# Fitting a minibinder to bacterial dUTP diphosphatase

How can a binder cover a small nonpolar patch ringed by acidic side chains? This site on bacterial dUTP diphosphatase offers hydrocarbon surface to bury, but the carboxylates around it are costly to shield from water.

Target sequence: MSTLRLQLHYPDMPVPQRAHPKDVGLDLTAMAVEPHNERLFFIDTGVSVEPPEGYYVEVVARSSLSKTDFILANSVGIIDPDYRGRIRLALRYLGEESGADAAAELIGRRVAQLILRCREEATVEVVSELGATVRGAGGFGSSGS

Starting minibinder, 63 residues: SLEDEIKEMQKLVDKYGAQFPDIQKLYKRWLKKYKKDPSKVKKNRRELRAIRKLLLSQIRANQ

This is the structural model for those sequences.
């Protein structure tokens, strides 16, 4: 069993935890919001992490974010294993005019989740063709024939 | 009143705005829009309070 070390930067902030025992991710709360402009906002989660050797952290939107006009600007946040700064989210506002009202509404809410991932390292070999399989080049929706 | 809220927000921006230039820009853009169309009091107040909440969150984050 691996241990993820967390540093919490606000003394009274919610501790990141799973909403349900079998959830993959730890909930992250929007502790502060820094607007870059009217459509791009950086969320301070108040959390810094130290993953165990051989692991890294991903940050993804919670499903509840889909009920807002925000998306994660990079879809999935890959956090370098040696990054010790505060985990921040880049949110892009897709609504009309300004996202400032919507961004302010996020403060105090759980907006993302943090997932510990094993880092798999593979050597890359470029080949002229790939090995044959029954599926071959059959794409989405192909079934055994 | 909204004018009182603007006066108080201006004090905050005068004190902290240089530390948070993007928020200062949002406030200035809001103020320009407000002066152009002050009639929508509920909308203007909501928007001002949102920018103020963003500023206060940044002040707290830097303590």
């Amino acid at each position: 069993m691996s241990t993820l070390r967390l540093q919490l930067h606000y003394p009274d902030m919610p501790v990141p935890q799973r909403a349900h025992p079998k959830d993959v991710g730890l909930d992250l709360t929007a502790m502060a919001v820094e607007p870059h402009n009217e459509r791009l906002f950086f969320i301070d989660t108040g959390v810094s992490v130290e993953p165990p050797e051989g692991y890294y952290v991903e940050v993804v939107a919670r499903s509840s974010l889909s009920k807002t006009d925000f998306i994660l600007a990079n879809s999935v946040g890959i956090i370098d294993p040696d990054y010790r700064g505060r985990i921040r989210l880049a949110l892009r506002y897709l609504g009309e005019e300004s996202g400032a009202d919507a961004a302010a509404e996020l403060i105090g809410r759980r907006v993302a989740q943090l997932i510990l991932r094993c880092r798999e390292e593979a050597t890359v070999e470029v080949v002229s063709e790939l090995g044959a399989t029954v599926r071959g080049a059959g794409g989405f929706g192909s079934s055994g024939s | 009143s909204l004018e009182d809220e603007i006066k108080e927000m201006q004090k905050l921006v005068d004190k902290y705005g240089a530390q948070f230039p993007d928020i200062q820009k949002l406030y200035k853009r809001w103020l320009k829009k407000y002066k152009k169309d002050p009639s929508k009091v509920k909308k203007n107040r909501r928007e001002l309070r949102a920018i103020r909440k963003l500023l206060l969150s940044q002040i707290r984050a830097n303590q």

The binder's second helix lies against target residues E34, P35, H36 and E38. Its third helix crosses the target's V33, A100 and A104, reaching E97 and D101 at one end and Y10 at the other. Each variant is made from the template, the best design so far. All structures and binding effects here, however plausible, are computed rather than measured.

## 1. Q58→E

Problem: What does Q58→E do in the third helix?

Solution: It is predicted to be strongly deleterious. Q58 hydrogen-bonds to the backbone of target V33 and rests against V33 and E34. Glutamate lacks the amide donor and brings negative charge toward E34, which may explain why no reliable pose emerges in this background.

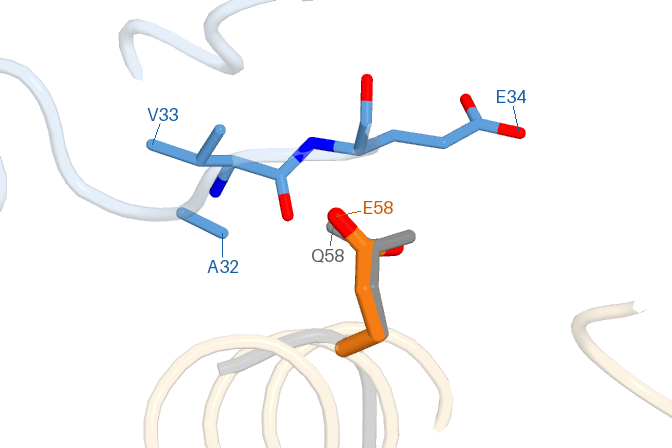
Q58→E overlaid on the template pose near target A32, V33 and E34, with the old side chain gray, the new orange and the target's residues blue. These views use one predicted model apiece and draw its polar contacts as dashes; the text follows the consensus of the predictions, so the two can differ.

## 2. R29→Y, K43→Q, A61→E

Problem: How does R29→Y in the second helix fare with K43→Q and A61→E in the third?

Solution: The variant comes out behind in the prediction. It removes positive charge beside target E38, gives up a salt bridge to target E97 and adds an acid near target D44. The shift toward negative charge plausibly suits this surface poorly, but no single substitution can be blamed.

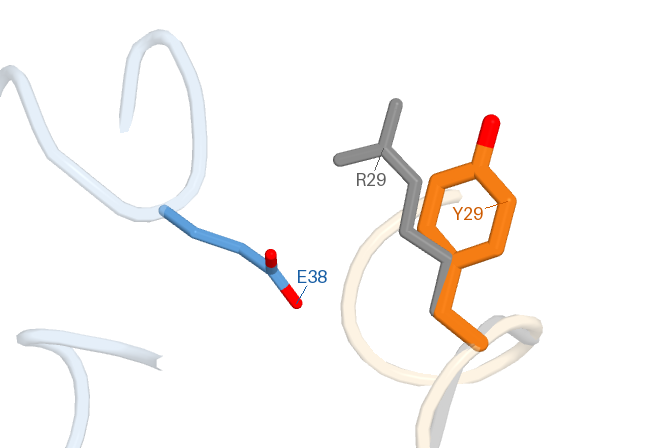
R29→Y overlaid on the template pose beside target E38.

## 3. K53→R

Problem: Does K53→R, a conservative exchange in the third helix, matter?

Solution: Yes, the predicted effect is negative. K53 lies against target A104 and I107, both nonpolar. Arginine keeps the charge, so its broader tip may be harder to accommodate.

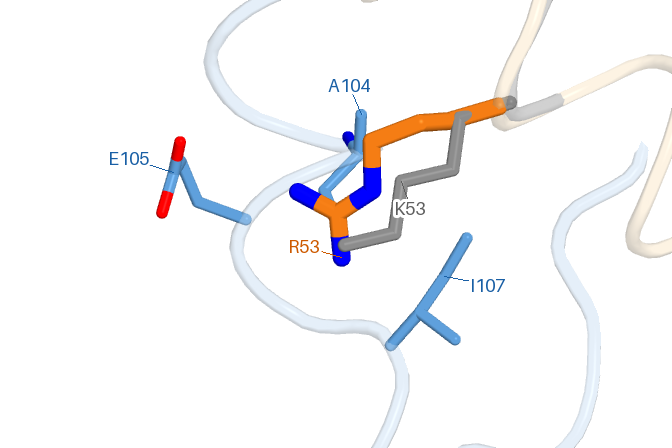
K53→R with target A104, E105 and I107.

## 4. R46→Y

Problem: What follows when R46→Y puts a ring on the third helix?

Solution: The predicted effect is strongly negative. R46 forms a salt bridge with target D101. Tyrosine cannot pair charges, and its rigid ring may also fit poorly there.

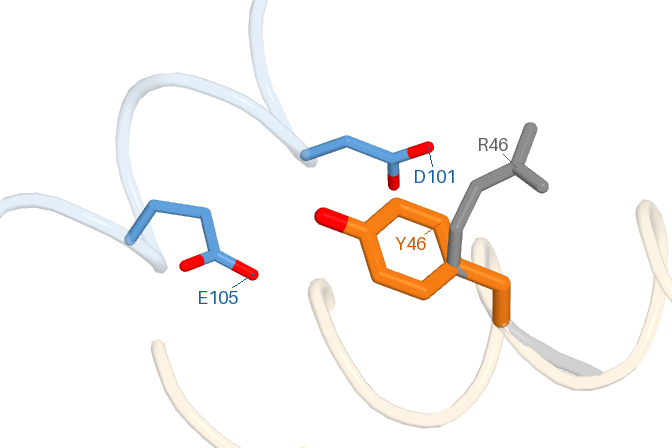
R46→Y overlaid on the template pose near target D101 and E105.

## 5. A50→E

Problem: How does the middle of the third helix respond to A50→E?

Solution: This variant falls far behind in the prediction. The small alanine sits against target D101, where glutamate would probably bring both crowding and repulsion.

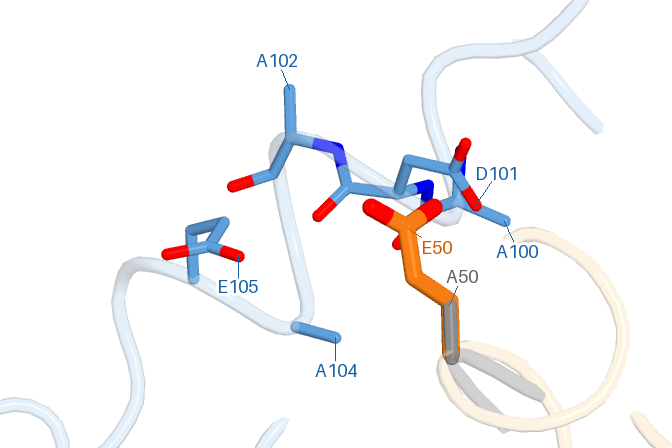
A50→E overlaid on the template pose near target A100, D101, A104 and E105.

## 6. E47→N

Problem: What happens when E47→N removes a charge from the third helix?

Solution: The substitution is predicted to be highly deleterious. E47 lies near the like-charged target E97, so the contacts do not explain the loss. Asparagine's low helix propensity is one possible cause.

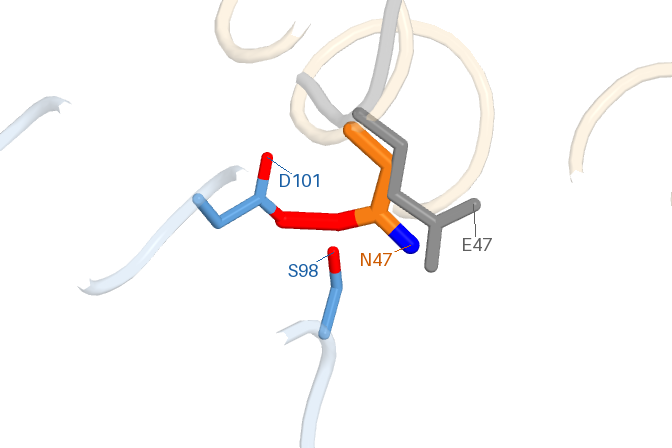
E47→N with target S98 and D101.

## 7. L26→R

Problem: What is the effect of L26→R in the second helix?

Solution: It is strongly negative in the prediction. L26 touches target P35 and E38. Although arginine could in principle pair with E38, leucine likely makes a better cover for the nonpolar proline ring.

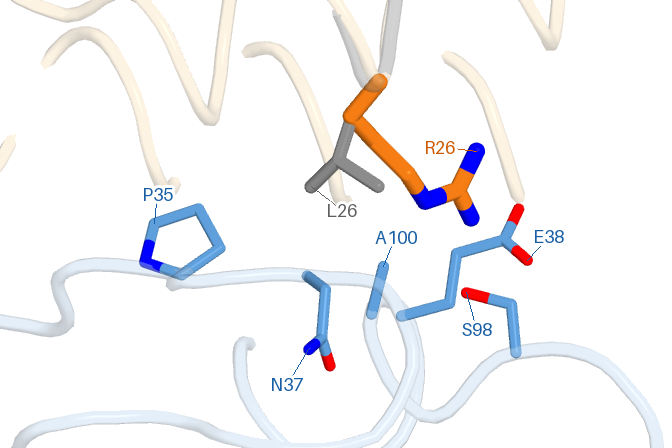
L26→R overlaid on the template pose near target P35, E38 and A100.

## 8. E47→R

Problem: How does the third-helix charge reversal E47→R fare?

Solution: It is predicted to be deleterious, so the starting design remains the template. Arginine might be expected to attract target E97, yet no dependable pose is found. Simple charge matching accounts for neither substitution at this position.

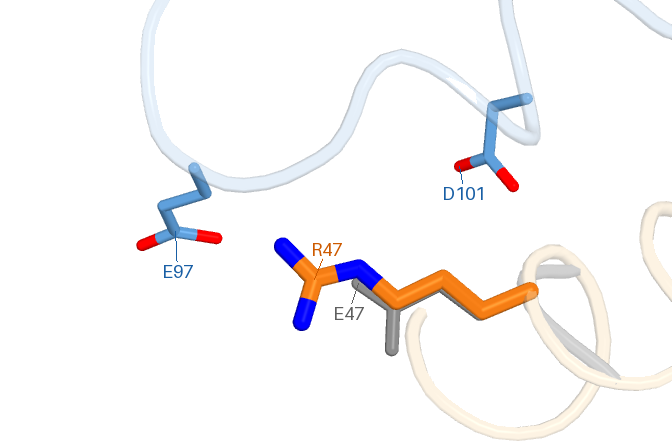
E47→R overlaid on the template pose near target E97 and D101.

## 9. D22→N

Problem: What does D22→N change in the second helix?

Solution: It is predicted to be beneficial, and the variant becomes the template. D22 rests on target H36, close to the negative charge of target E34. Asparagine sheds that charge and hydrogen-bonds to the target backbone at P35 and H36. These gains apparently outweigh a lost contact between binder L26 and target E38.

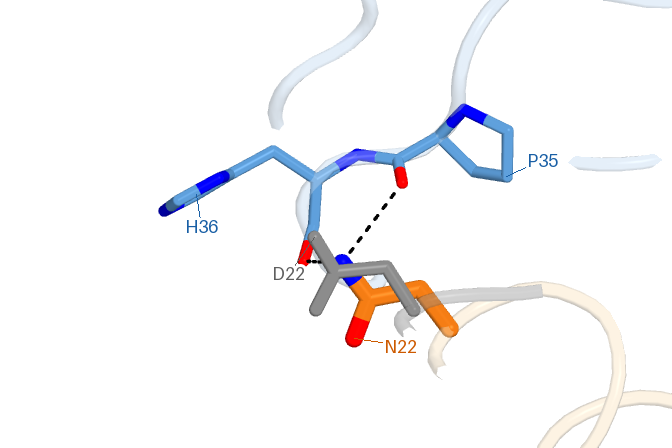
D22→N with target P35 and H36.

## 10. Q58→E

Problem: With N22 in the binder, how does Q58→E fare?

Solution: The predicted effect is again strongly negative. As before, the hydrogen bond to target V33 is given up and an acid is placed by target E34. Neutralizing binder position 22 evidently does not compensate.

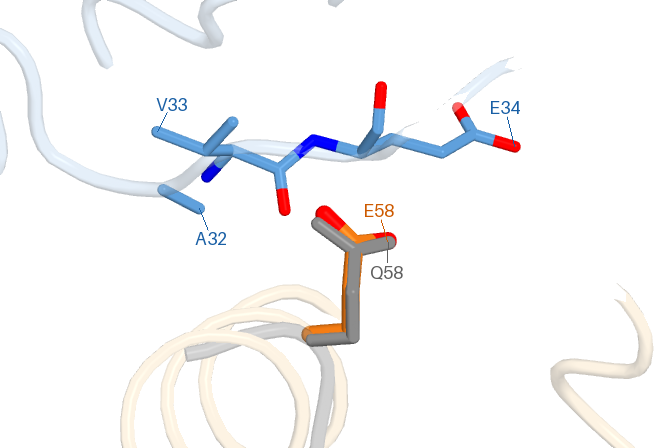
Q58→E with target A32, V33 and E34.

## 11. L26→Y, E47→N, R60→M

Problem: What comes of combining L26→Y in the second helix with E47→N and R60→M in the third?

Solution: The combination comes out far behind in the prediction. In the template, L26 covers target P35, E47 now lies near target D101, and R60 leans on target Y10. E47→N fares badly alone and may contribute, but the effects cannot be separated.

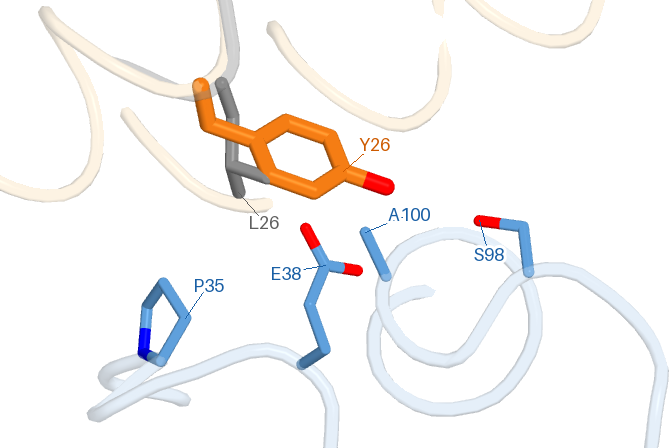
L26→Y overlaid on the template pose near target P35, E38 and A100.

## 12. L54→I

Problem: Does swapping isomers with L54→I affect the third helix?

Solution: The predicted effect is positive, and I54 is carried forward. In the template, leucine contacts target V33, A100 and A104. Isoleucine keeps these and also reaches P35, suggesting that its branching better fits the nonpolar patch.

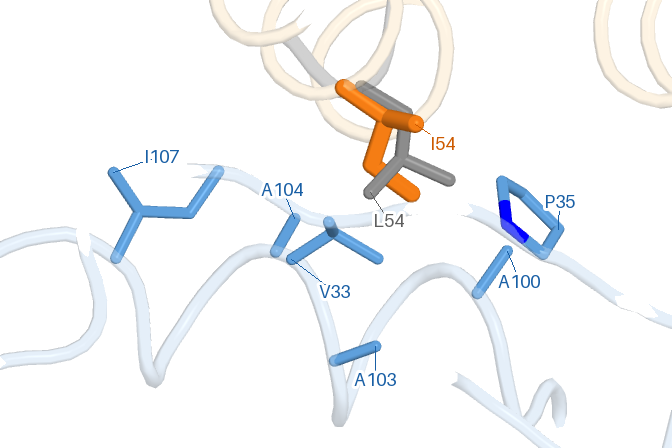
L54→I with target V33, P35, A100 and A104.

## 13. R29→K

Problem: How does R29→K play out in the second helix?

Solution: Lysine comes out ahead in the prediction and joins the template. Both residues form a salt bridge with target E38, but lysine also nestles against it. Its slimmer chain may allow the closer fit.

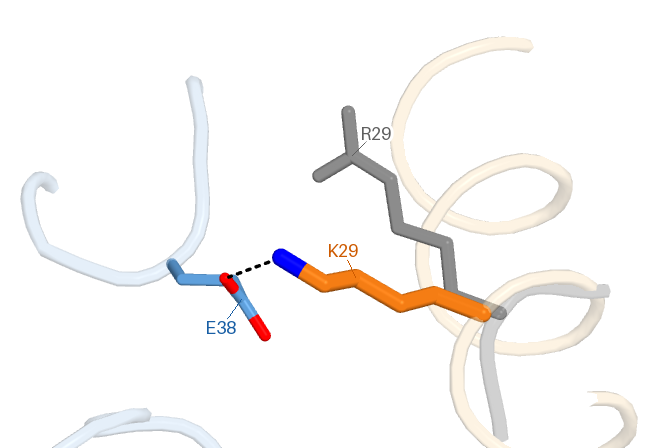
R29→K with target E38.

## 14. I23→S, R46→K, Q58→E

Problem: What happens when I23→S in the second helix accompanies R46→K and Q58→E in the third?

Solution: Together they are predicted to be beneficial, and all three are kept. S23 only grazes target P35, which I23 covered, while binder N22 now settles against that proline. K46 loses the salt bridge to target D101. E58 still touches target E34 but lacks the hydrogen bond to V33.

These changes, mostly losses, do not explain the gain. Since Q58→E alone is twice strongly deleterious in the prediction, its effect seems to depend on context, whether its companions or the earlier I54 and K29.

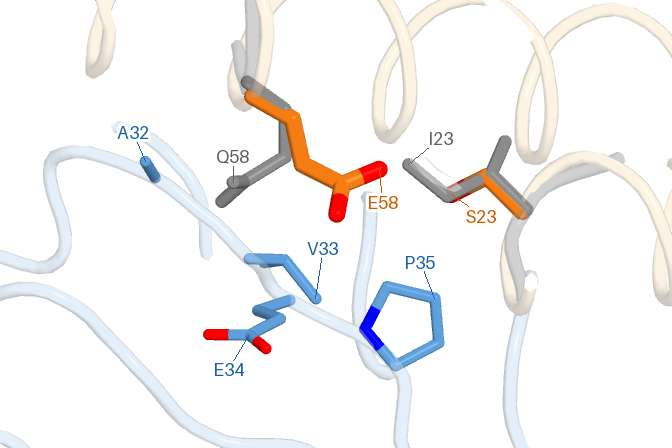
Q58→E and I23→S with target A32, V33, E34 and P35.

## 15. K29→I, K33→S, S57→T

Problem: How do K29→I and K33→S in the second helix fare with S57→T in the third?

Solution: Their predicted effect is strongly negative. Isoleucine cannot keep the salt bridge to target E38, and binder K33 takes with it a charge that only brushes target E97. Threonine's extra methyl may disturb the fit of S57, which touches target A32 and hydrogen-bonds to the V33 backbone. Any of these could contribute.

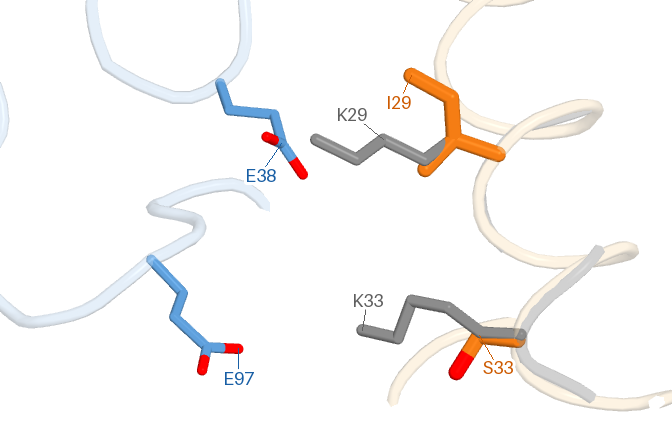
K29→I and K33→S overlaid on the template pose near target E38 and E97.

## 16. L26→N, K53→M, I54→V

Problem: What results from L26→N in the second helix with K53→M and I54→V in the third?

Solution: The variant lands far behind in the prediction. Asparagine puts a polar group by target P35, methionine removes a charge beside target A104 and I107, and valine shortens the side chain over the central patch. Poorer nonpolar coverage is a plausible cause, though no substitution is isolated.

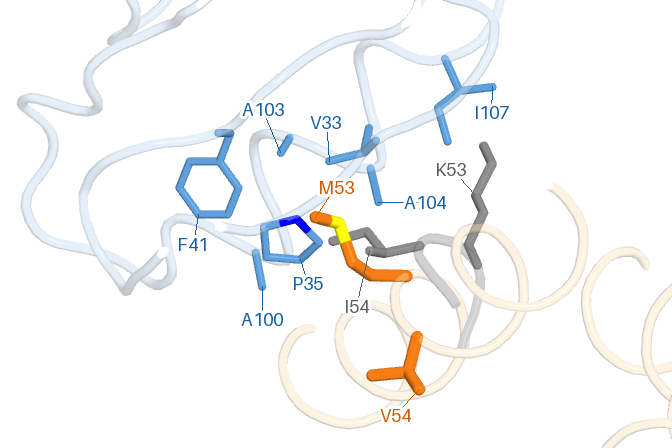
K53→M and I54→V with target V33, P35, A104 and I107.

## The resulting design

The best design is variant 14, which comes out far ahead of the start in the prediction and has a confidently modelled interface. It carries D22→N, I23→S, R29→K, R46→K, L54→I and Q58→E.

Final sequence: SLEDEIKEMQKLVDKYGAQFPNSQKLYKKWLKKYKKDPSKVKKNRKELRAIRKILLSEIRANQ

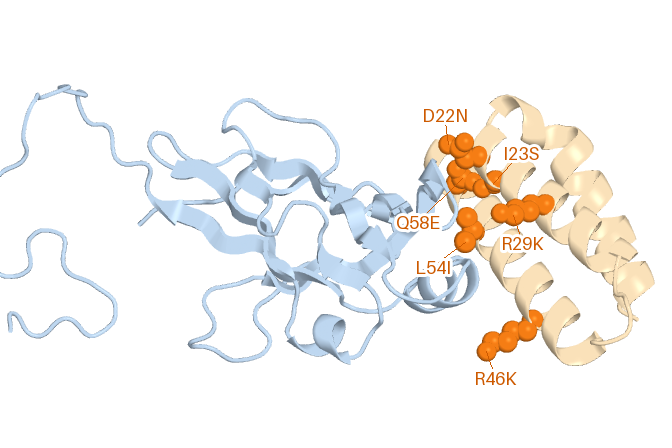
The whole final complex, with the target pale blue, the binder pale orange and side chains that differ from the start as orange spheres.

## What does this target want from a binder?

The predictions favor aliphatic side chains at the center: binder L26 on target P35, I54 across target V33, P35, A100 and A104, and a small A50 against target D101. Around these, neutral polar N22 and S57 hydrogen-bond to the target backbone.

At the rim, lysine is favored over arginine at binder position 29, pairing with target E38, and at 53, lying on target A104 and I107. The final model also pairs binder R60 with target D12 and links the backbone of binder A61 to target R86, though neither contact is tested alone.

In the binder, the predictions disfavor arginine at 26, tyrosine at 46, glutamate at 50, and asparagine or arginine at 47. Glutamate at 58 is accepted only in a later combination. Close fit and backbone hydrogen bonds appear to be safer guides on this acidic surface than charge alone.